Biochemist: The target is a pentatricopeptide repeat-containing protein from lamiids: MNSWNAHPKCKRLDDANKVFELMEVKDVVSWNALVTGYSQIGRFDETLGLFERMREEEIELNVVTWSVVILGYVQRDLGYEALNIFKEMMLSRAEPNVITLVFVLSGCASIGALRQGKETHCYLFLCL

The starting design is an 84-residue minibinder: MDEELKKFLKRIAGYMIDFFVPEYESEEPPSKEEVEKKLKTVRGFIKELEENFGDSPEGKAVKAAIFTLEEAEEYLEELLKELQ

This is the structural model for those sequences.
């Protein structure tokens, strides 16, 4: 159990989420801000949950939202899941940027390491 | 410059997806010759990134890409040892 909830940024984001859930009409900017916010503080379960809801409700995803979900899967050694998200991104005509593509490369390396029974070290967050 | 780097990274990503992902359910290990070819290609990508994009404004992204390819290189080198 991590202690991210005690961080001041975590409380503000949870408060913003409460307001968001009460909104009658949820705009695209609010969806993407929450997904990105939860990703930035490392709360991937919330990130993925919002991402899945956005897909179900056909909310337009920006390149940052696609990329942070790909990164989240890579960071958890879930390379196949990361690459499935990338495939979906390309099918949706979202244009990957340089950072997106580096995350995809890390996903490929993760898959290779799993086939050898090894774990990868993802340095992308250290470079960012 | 960013457009050229993005285009090159797309090519690298496509190659890496093709040889790491479609063979996940493969029943046969790759041949020594196949691994050697992949290793040469990965080394070529590293060299091109260093030579052509080392001064890129996206320097952190280039370094991350090189590091990732170096991990793939190490994986392939160990696989070759096991095939010997």
């Amino acid at each position: 159990m991590n202690s991210w909830n005690a961080h001041p940024k975590c409380k503000r984001l949870d408060d913003a989420n409460k307001v968001f859930e009460l909104m009658e009409v949820k705009d695209v900017v609010s969806w993407n801000a929450l997904v990105t916010g939860y990703s930035q503080i490392g709360r991937f379960d919330e990130t993925l949950g919002l991402f899945e809801r956005m897909r179900e409700e056909e909310i337009e995803l920006n390149v940052v939202t696609w990329s942070v979900v790909i990164l989240g899967y890579v960071q958890r050694d879930l390379g196949y899941e990361a690459l499935n998200i990338f495939k979906e991104m390309m099918l949706s005509r979202a244009e990957p940027n340089v950072i997106t593509l580096v995350f995809v490369l890390s996903g490929c390396a993760s898959i290779g390491a799993l086939r050898q029974g090894k774990e990868t070290h993802c340095y992308l967050f250290l470079c960012l | 410059m960013d457009e050229e780097l993005k285009k090159f990274l797309k090519r690298i990503a496509g190659y890496m997806i093709d040889f790491f992902v479609p063979e996940y359910e493969s029943e046969e290990p790759p041949s020594k010759e196949e691994v050697e070819k992949k290793l040469k290609t990965v080394r070529g990508f590293i060299k091109e990134l260093e030579e052509n994009f080392g001064d890129s404004p996206e320097g952190k992204a280039v370094k991350a890409a090189i590091f990732t390819l170096e991990e793939a290189e190490e994986y392939l080198e160990e696989l070759l040892k096991e095939l010997q």

How does it sit?

Structural biologist: All the structures and binding outcomes here are computational estimates, not measurements. The binder's first helix lays L9, I12, M16, I17 and F20 across a hydrophobic target surface that includes F86, L101, L105 and C108. Binder K6 and K10 form salt bridges with target E95. From the third helix, T68 meets target L105 and Y75 meets target Q116.

Biochemist: Suppose the binder carries E71Q. Is it a poorer binder?

Structural biologist: No, it is predicted to be about as good. Acid and amide both just graze the target near A109, so the charge seems to matter little. The parent sequence stays.

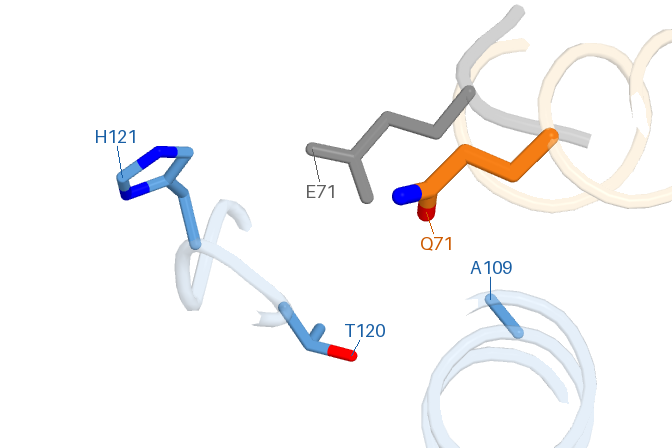
E71Q near target A109, T120 and H121, with the old side chain gray, the new one orange and target residues blue. These views use one predicted model apiece and draw its polar contacts as dashes; the text goes by what most predictions agree on, which may be fewer bonds.

Biochemist: Should I prioritize a mutant with Y24E, A61E and Y75F?

Structural biologist: No particular reason; predicted binding is unchanged, so we leave it. Position 24 makes no lasting contact either way. E61 gains packing against target V98, F75 loosens from target Q116, and the pose shifts. Individual effects could be small or could cancel.

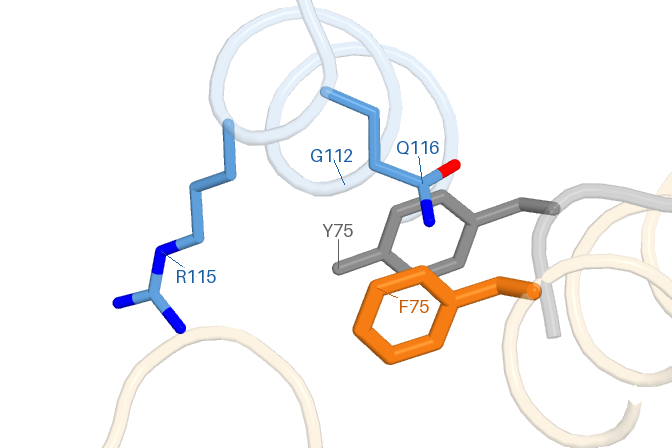
Y75F beside target G112, R115 and Q116.

Biochemist: Is I17V enhancing, neutral or detrimental for affinity?

Structural biologist: Enhancing, by prediction, and it enters the parent sequence. Valine keeps target L83 and F86 while trading V104 for K87. Binder A13 now reaches target F86, and K10 reaches target M90, so a smaller side chain may let the first helix settle better.

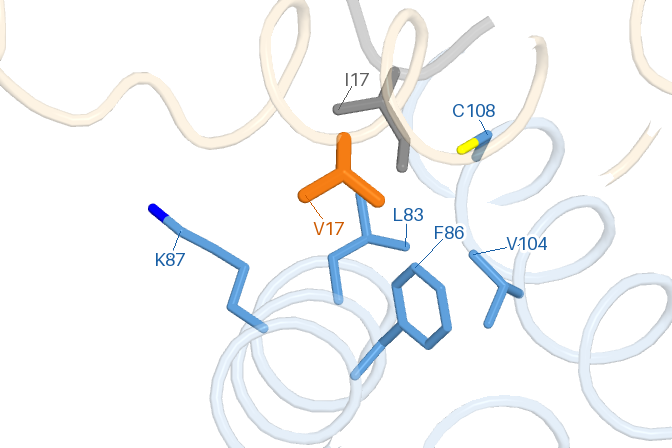
I17V among target L83, F86, K87, V104 and C108.

Biochemist: Do A64S, F67R and E74F together damage binding?

Structural biologist: They do; modelled binding suffers, and they are dropped. S64 only brushes the target, R67 loses the old ring's packing against target Y123, and F74 loses a salt bridge to target K118. The pose also moves, and I can't blame any single change.

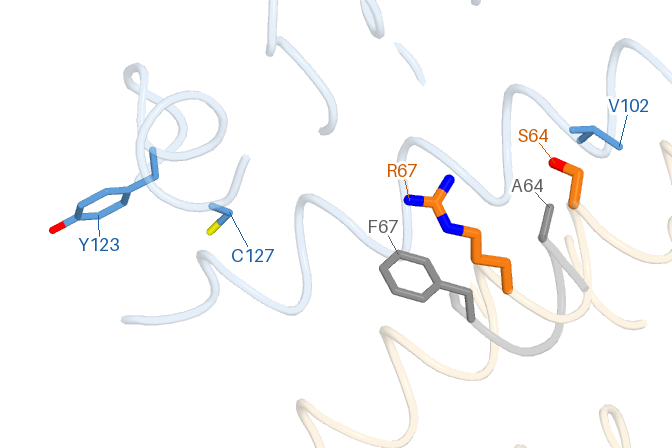
A64S and F67R near target V102, Y123 and C127.

Biochemist: Would T68E make the binder better?

Structural biologist: Probably, yes, on the predictions, so it carries forward. This third-helix position still rests against target L105, and the carboxylate adds a hydrogen bond to target S106, a plausible source of the gain. The binder's loop also picks up hydrogen bonds to target Y80 and R115.

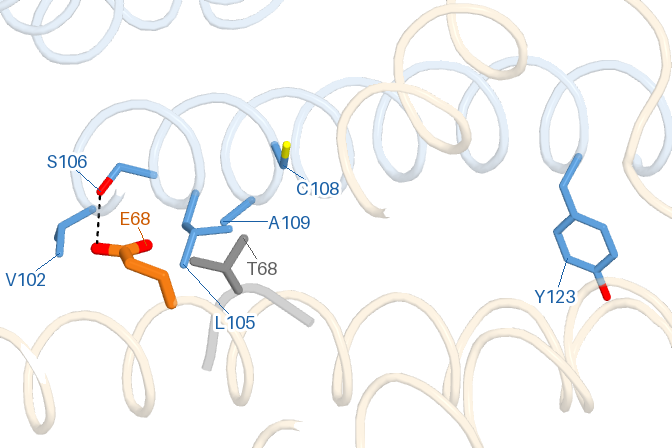
T68E with nearby target residues, including L105, S106 and A109.

Biochemist: How do you rate E28A?

Structural biologist: Neutral, most likely, in the model. Neither side chain engages the target from this loop position, though nearby contacts rearrange. We keep E28.

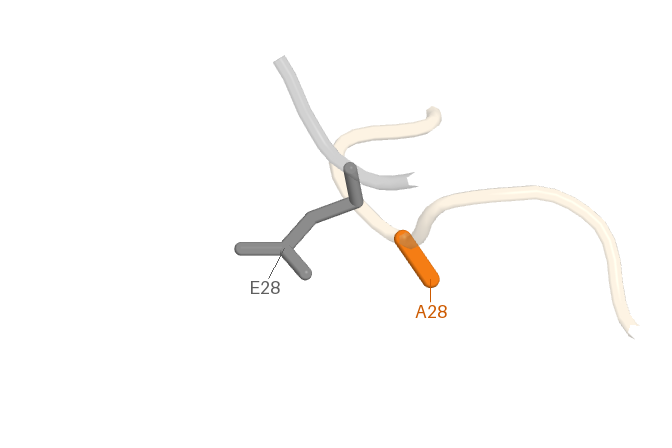
E28A, with the old binder laid onto the new pose and no target residue close enough to draw.

Biochemist: Suppose we have E68R. Is binding poorer?

Structural biologist: Yes, predicted binding is far poorer, so glutamate stays. Arginine still meets target L105 and hydrogen-bonds to target S106, so the contacts don't explain the drop. Its positive charge or greater length may suit this site badly.

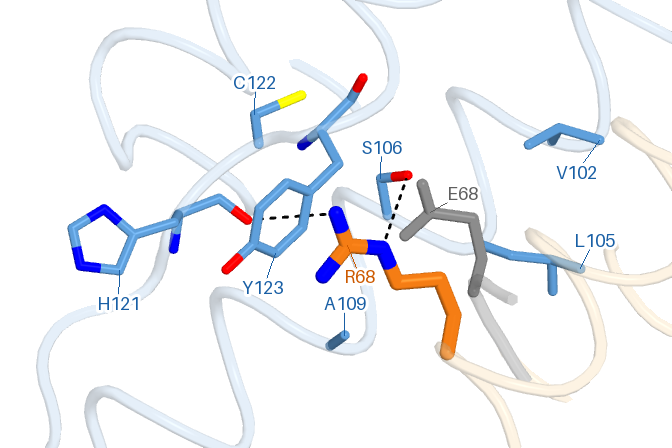
E68R with nearby target residues, including V102, L105 and S106.

Biochemist: Should I prioritize A72T?

Structural biologist: Yes; expected binding rises, and it joins the parent sequence. Alanine has no stable contact, whereas threonine just reaches target C108 and A109, perhaps filling a little space. Elsewhere, binder F20 gains packing against target R115, while some loop contacts disappear.

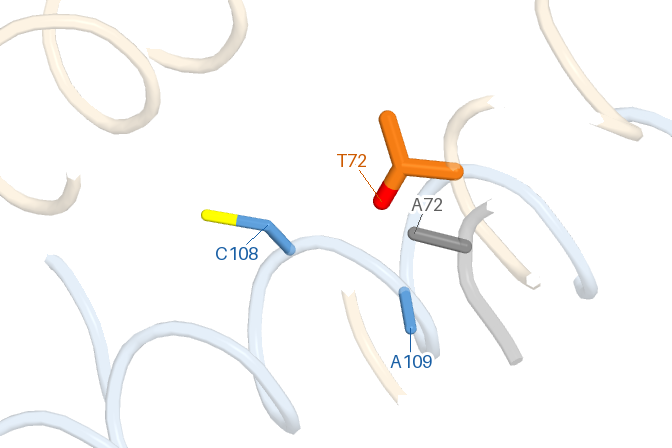
A72T beside target C108 and A109.

Biochemist: How would you classify Y75M?

Structural biologist: Detrimental to computed affinity, so tyrosine stays. Its ring lies against target G112, R115 and Q116, and it hydrogen-bonds to R115. Methionine keeps target G112 and makes a backbone hydrogen bond with Q116, but loses R115, and some first-helix packing goes too. A broad ring with a polar tip seems to fit better.

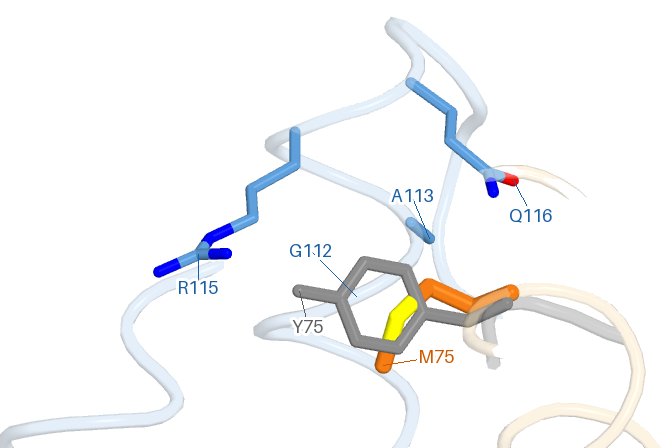
Y75M beside target G112, A113, R115 and Q116.

Biochemist: Does A61E alone damage binding?

Structural biologist: It doesn't; predicted binding is stable. Alanine skims target V98, I99 and V102, while glutamate leans on V98 to no evident benefit. The parent sequence keeps alanine.

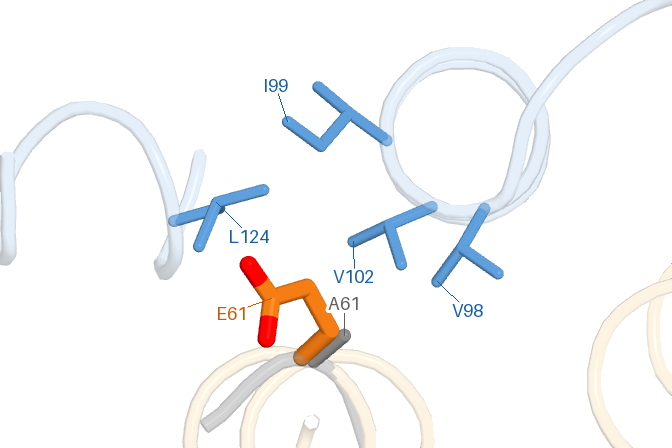
A61E near target V98, I99, V102 and L124.

Biochemist: Would K6T, K10A and E78K make a better binder?

Structural biologist: Probably not; the prediction looks unchanged, and none is kept. Both salt bridges to target E95 vanish, A10 still touches target L101, and position 78 loosens from target Q116. Those bridges may add little, as often happens when water competes for the charges.

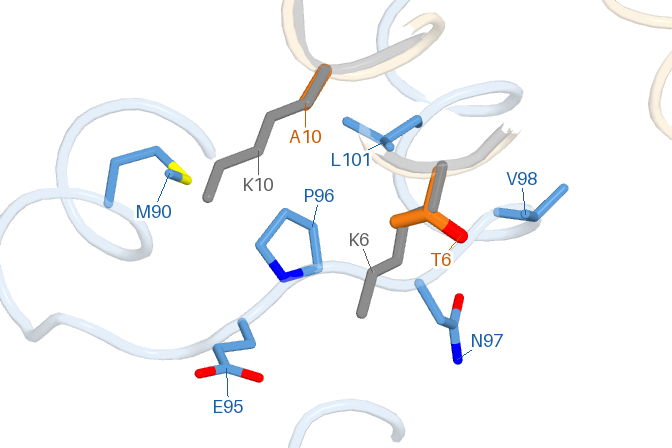
K6T and K10A near target M90, E95, P96, N97, V98 and L101.

Biochemist: How do you rate K6V?

Structural biologist: Most likely neutral, as computed, so lysine remains. Valine gives up the bridge to target E95 and only brushes target P96, V98 and L101. Again, that charge pair looks dispensable.

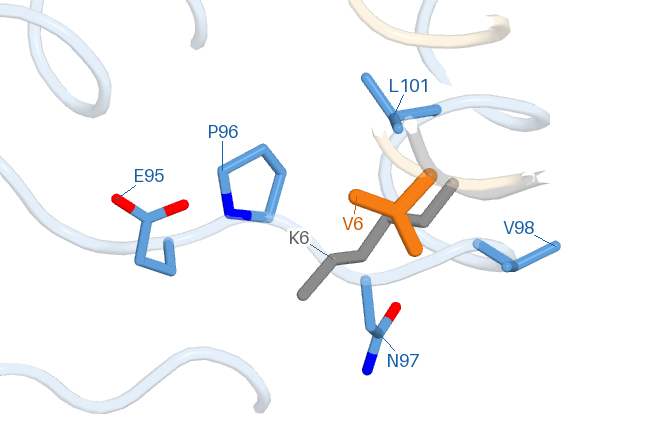
K6V near target E95, P96, N97, V98 and L101.

Biochemist: Suppose E23D is present. Is the mutant a poorer binder?

Structural biologist: No, it is modelled as about equal, and E23 stays. Glutamate has no steady partner, while aspartate forms a salt bridge with target K87. The cost of ordering the loop might offset that gain.

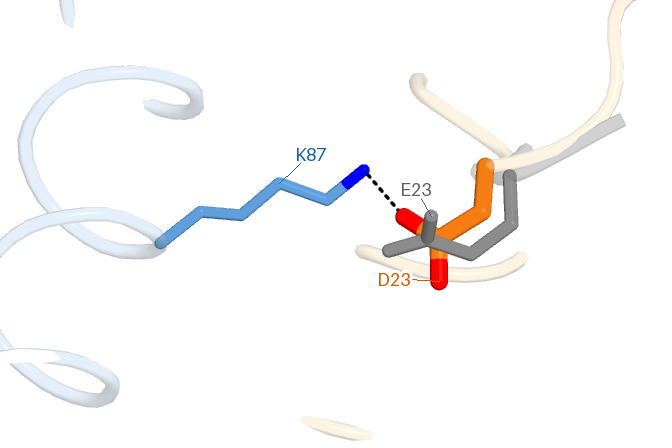
E23D beside target K87.

Biochemist: Should I prioritize A13L?

Structural biologist: No, leave it out; predicted binding falls sharply. Alanine sits against target F86, while leucine reaches target L101, V104 and L105 instead. Binder K6, K10 and I12 each lose packing, suggesting that the extra bulk wedges the first helix out of place.

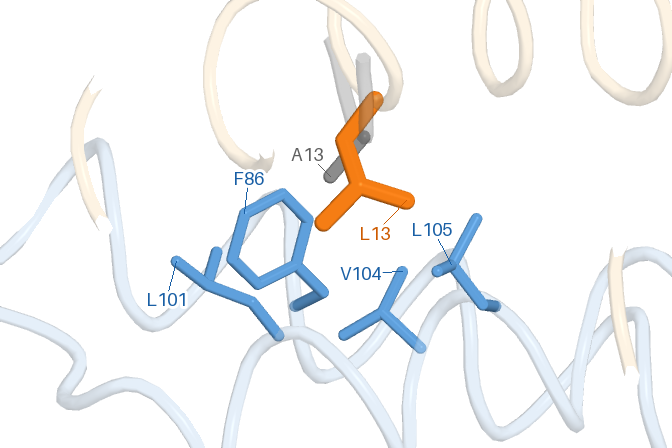
A13L among target F86, L101, V104 and L105.

Biochemist: How would you classify V17E, A64M and A65V together?

Structural biologist: Strongly detrimental, by prediction, so the parent sequence stands. No reliable pose emerges, so I can't describe new contacts. The original alanines lie lightly against target V102, and V17 sits on target L83, F86 and K87. Burying a charge on that largely hydrophobic patch could be costly, but the changes aren't separated.

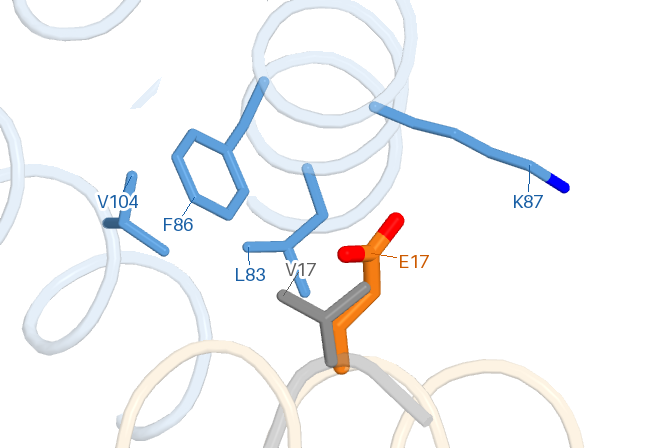
V17E with target L83, F86, K87 and V104.

Biochemist: Do G14M, M16L and A64Q damage binding?

Structural biologist: They don't; predicted binding improves, and all three are kept. Where glycine has no regular contact, M14 covers target F86 and M90. L16 keeps target C108 but loses L105, and Q64 sits more fully against target V102 than alanine does. Added packing may explain it, though the credit belongs to the set.

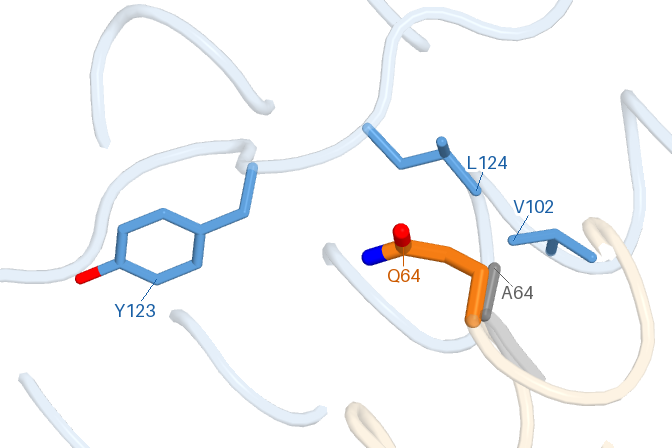
A64Q near target V102, Y123 and L124.

Biochemist: Would K10Y make the binder better?

Structural biologist: Probably not; modelled binding looks unchanged, so lysine stays. Tyrosine keeps target L101 and exchanges the E95 salt bridge for packing against target M90 and P96. Binder E3 also comes near target E95, and their repulsion may offset any benefit.

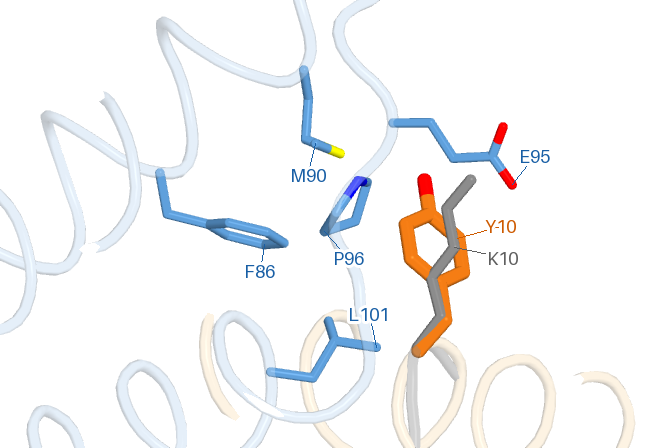
K10Y among target F86, M90, E95, P96 and L101.

Biochemist: Which design is best overall?

Structural biologist: The one carrying G14M, M16L, I17V, A64Q, T68E and A72T. It is predicted to bind far better than the start, with a confidently modelled interface. Its sequence is: MDEELKKFLKRIAMYLVDFFVPEYESEEPPSKEEVEKKLKTVRGFIKELEENFGDSPEGKAVKQAIFELEETEEYLEELLKELQ

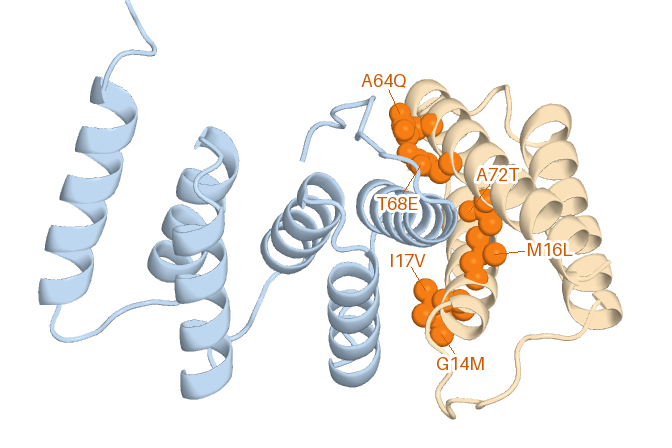
The final complex, with the target pale blue, the binder pale orange and side chains that differ from the start as orange spheres.

Biochemist: What does this target want from a binder?

Structural biologist: The predictions favor a closely fitted hydrophobic first helix over target L83, F86, M90, L101 and C108. On the binder, that means alanine at 13 and valine at 17, flanked by L9 and F20, with M14, L16 and Q64 supported as a group. On the third helix, they favor glutamate at 68 facing target S106, threonine at 72, and tyrosine at 75 against target R115.

They argue against leucine's bulk at 13, arginine at 68, methionine at 75 and, less certainly, an acid at 17. Salt bridges to target E95 or K87 make little predicted difference, so side-chain size and chemistry in the middle of the interface deserve attention first.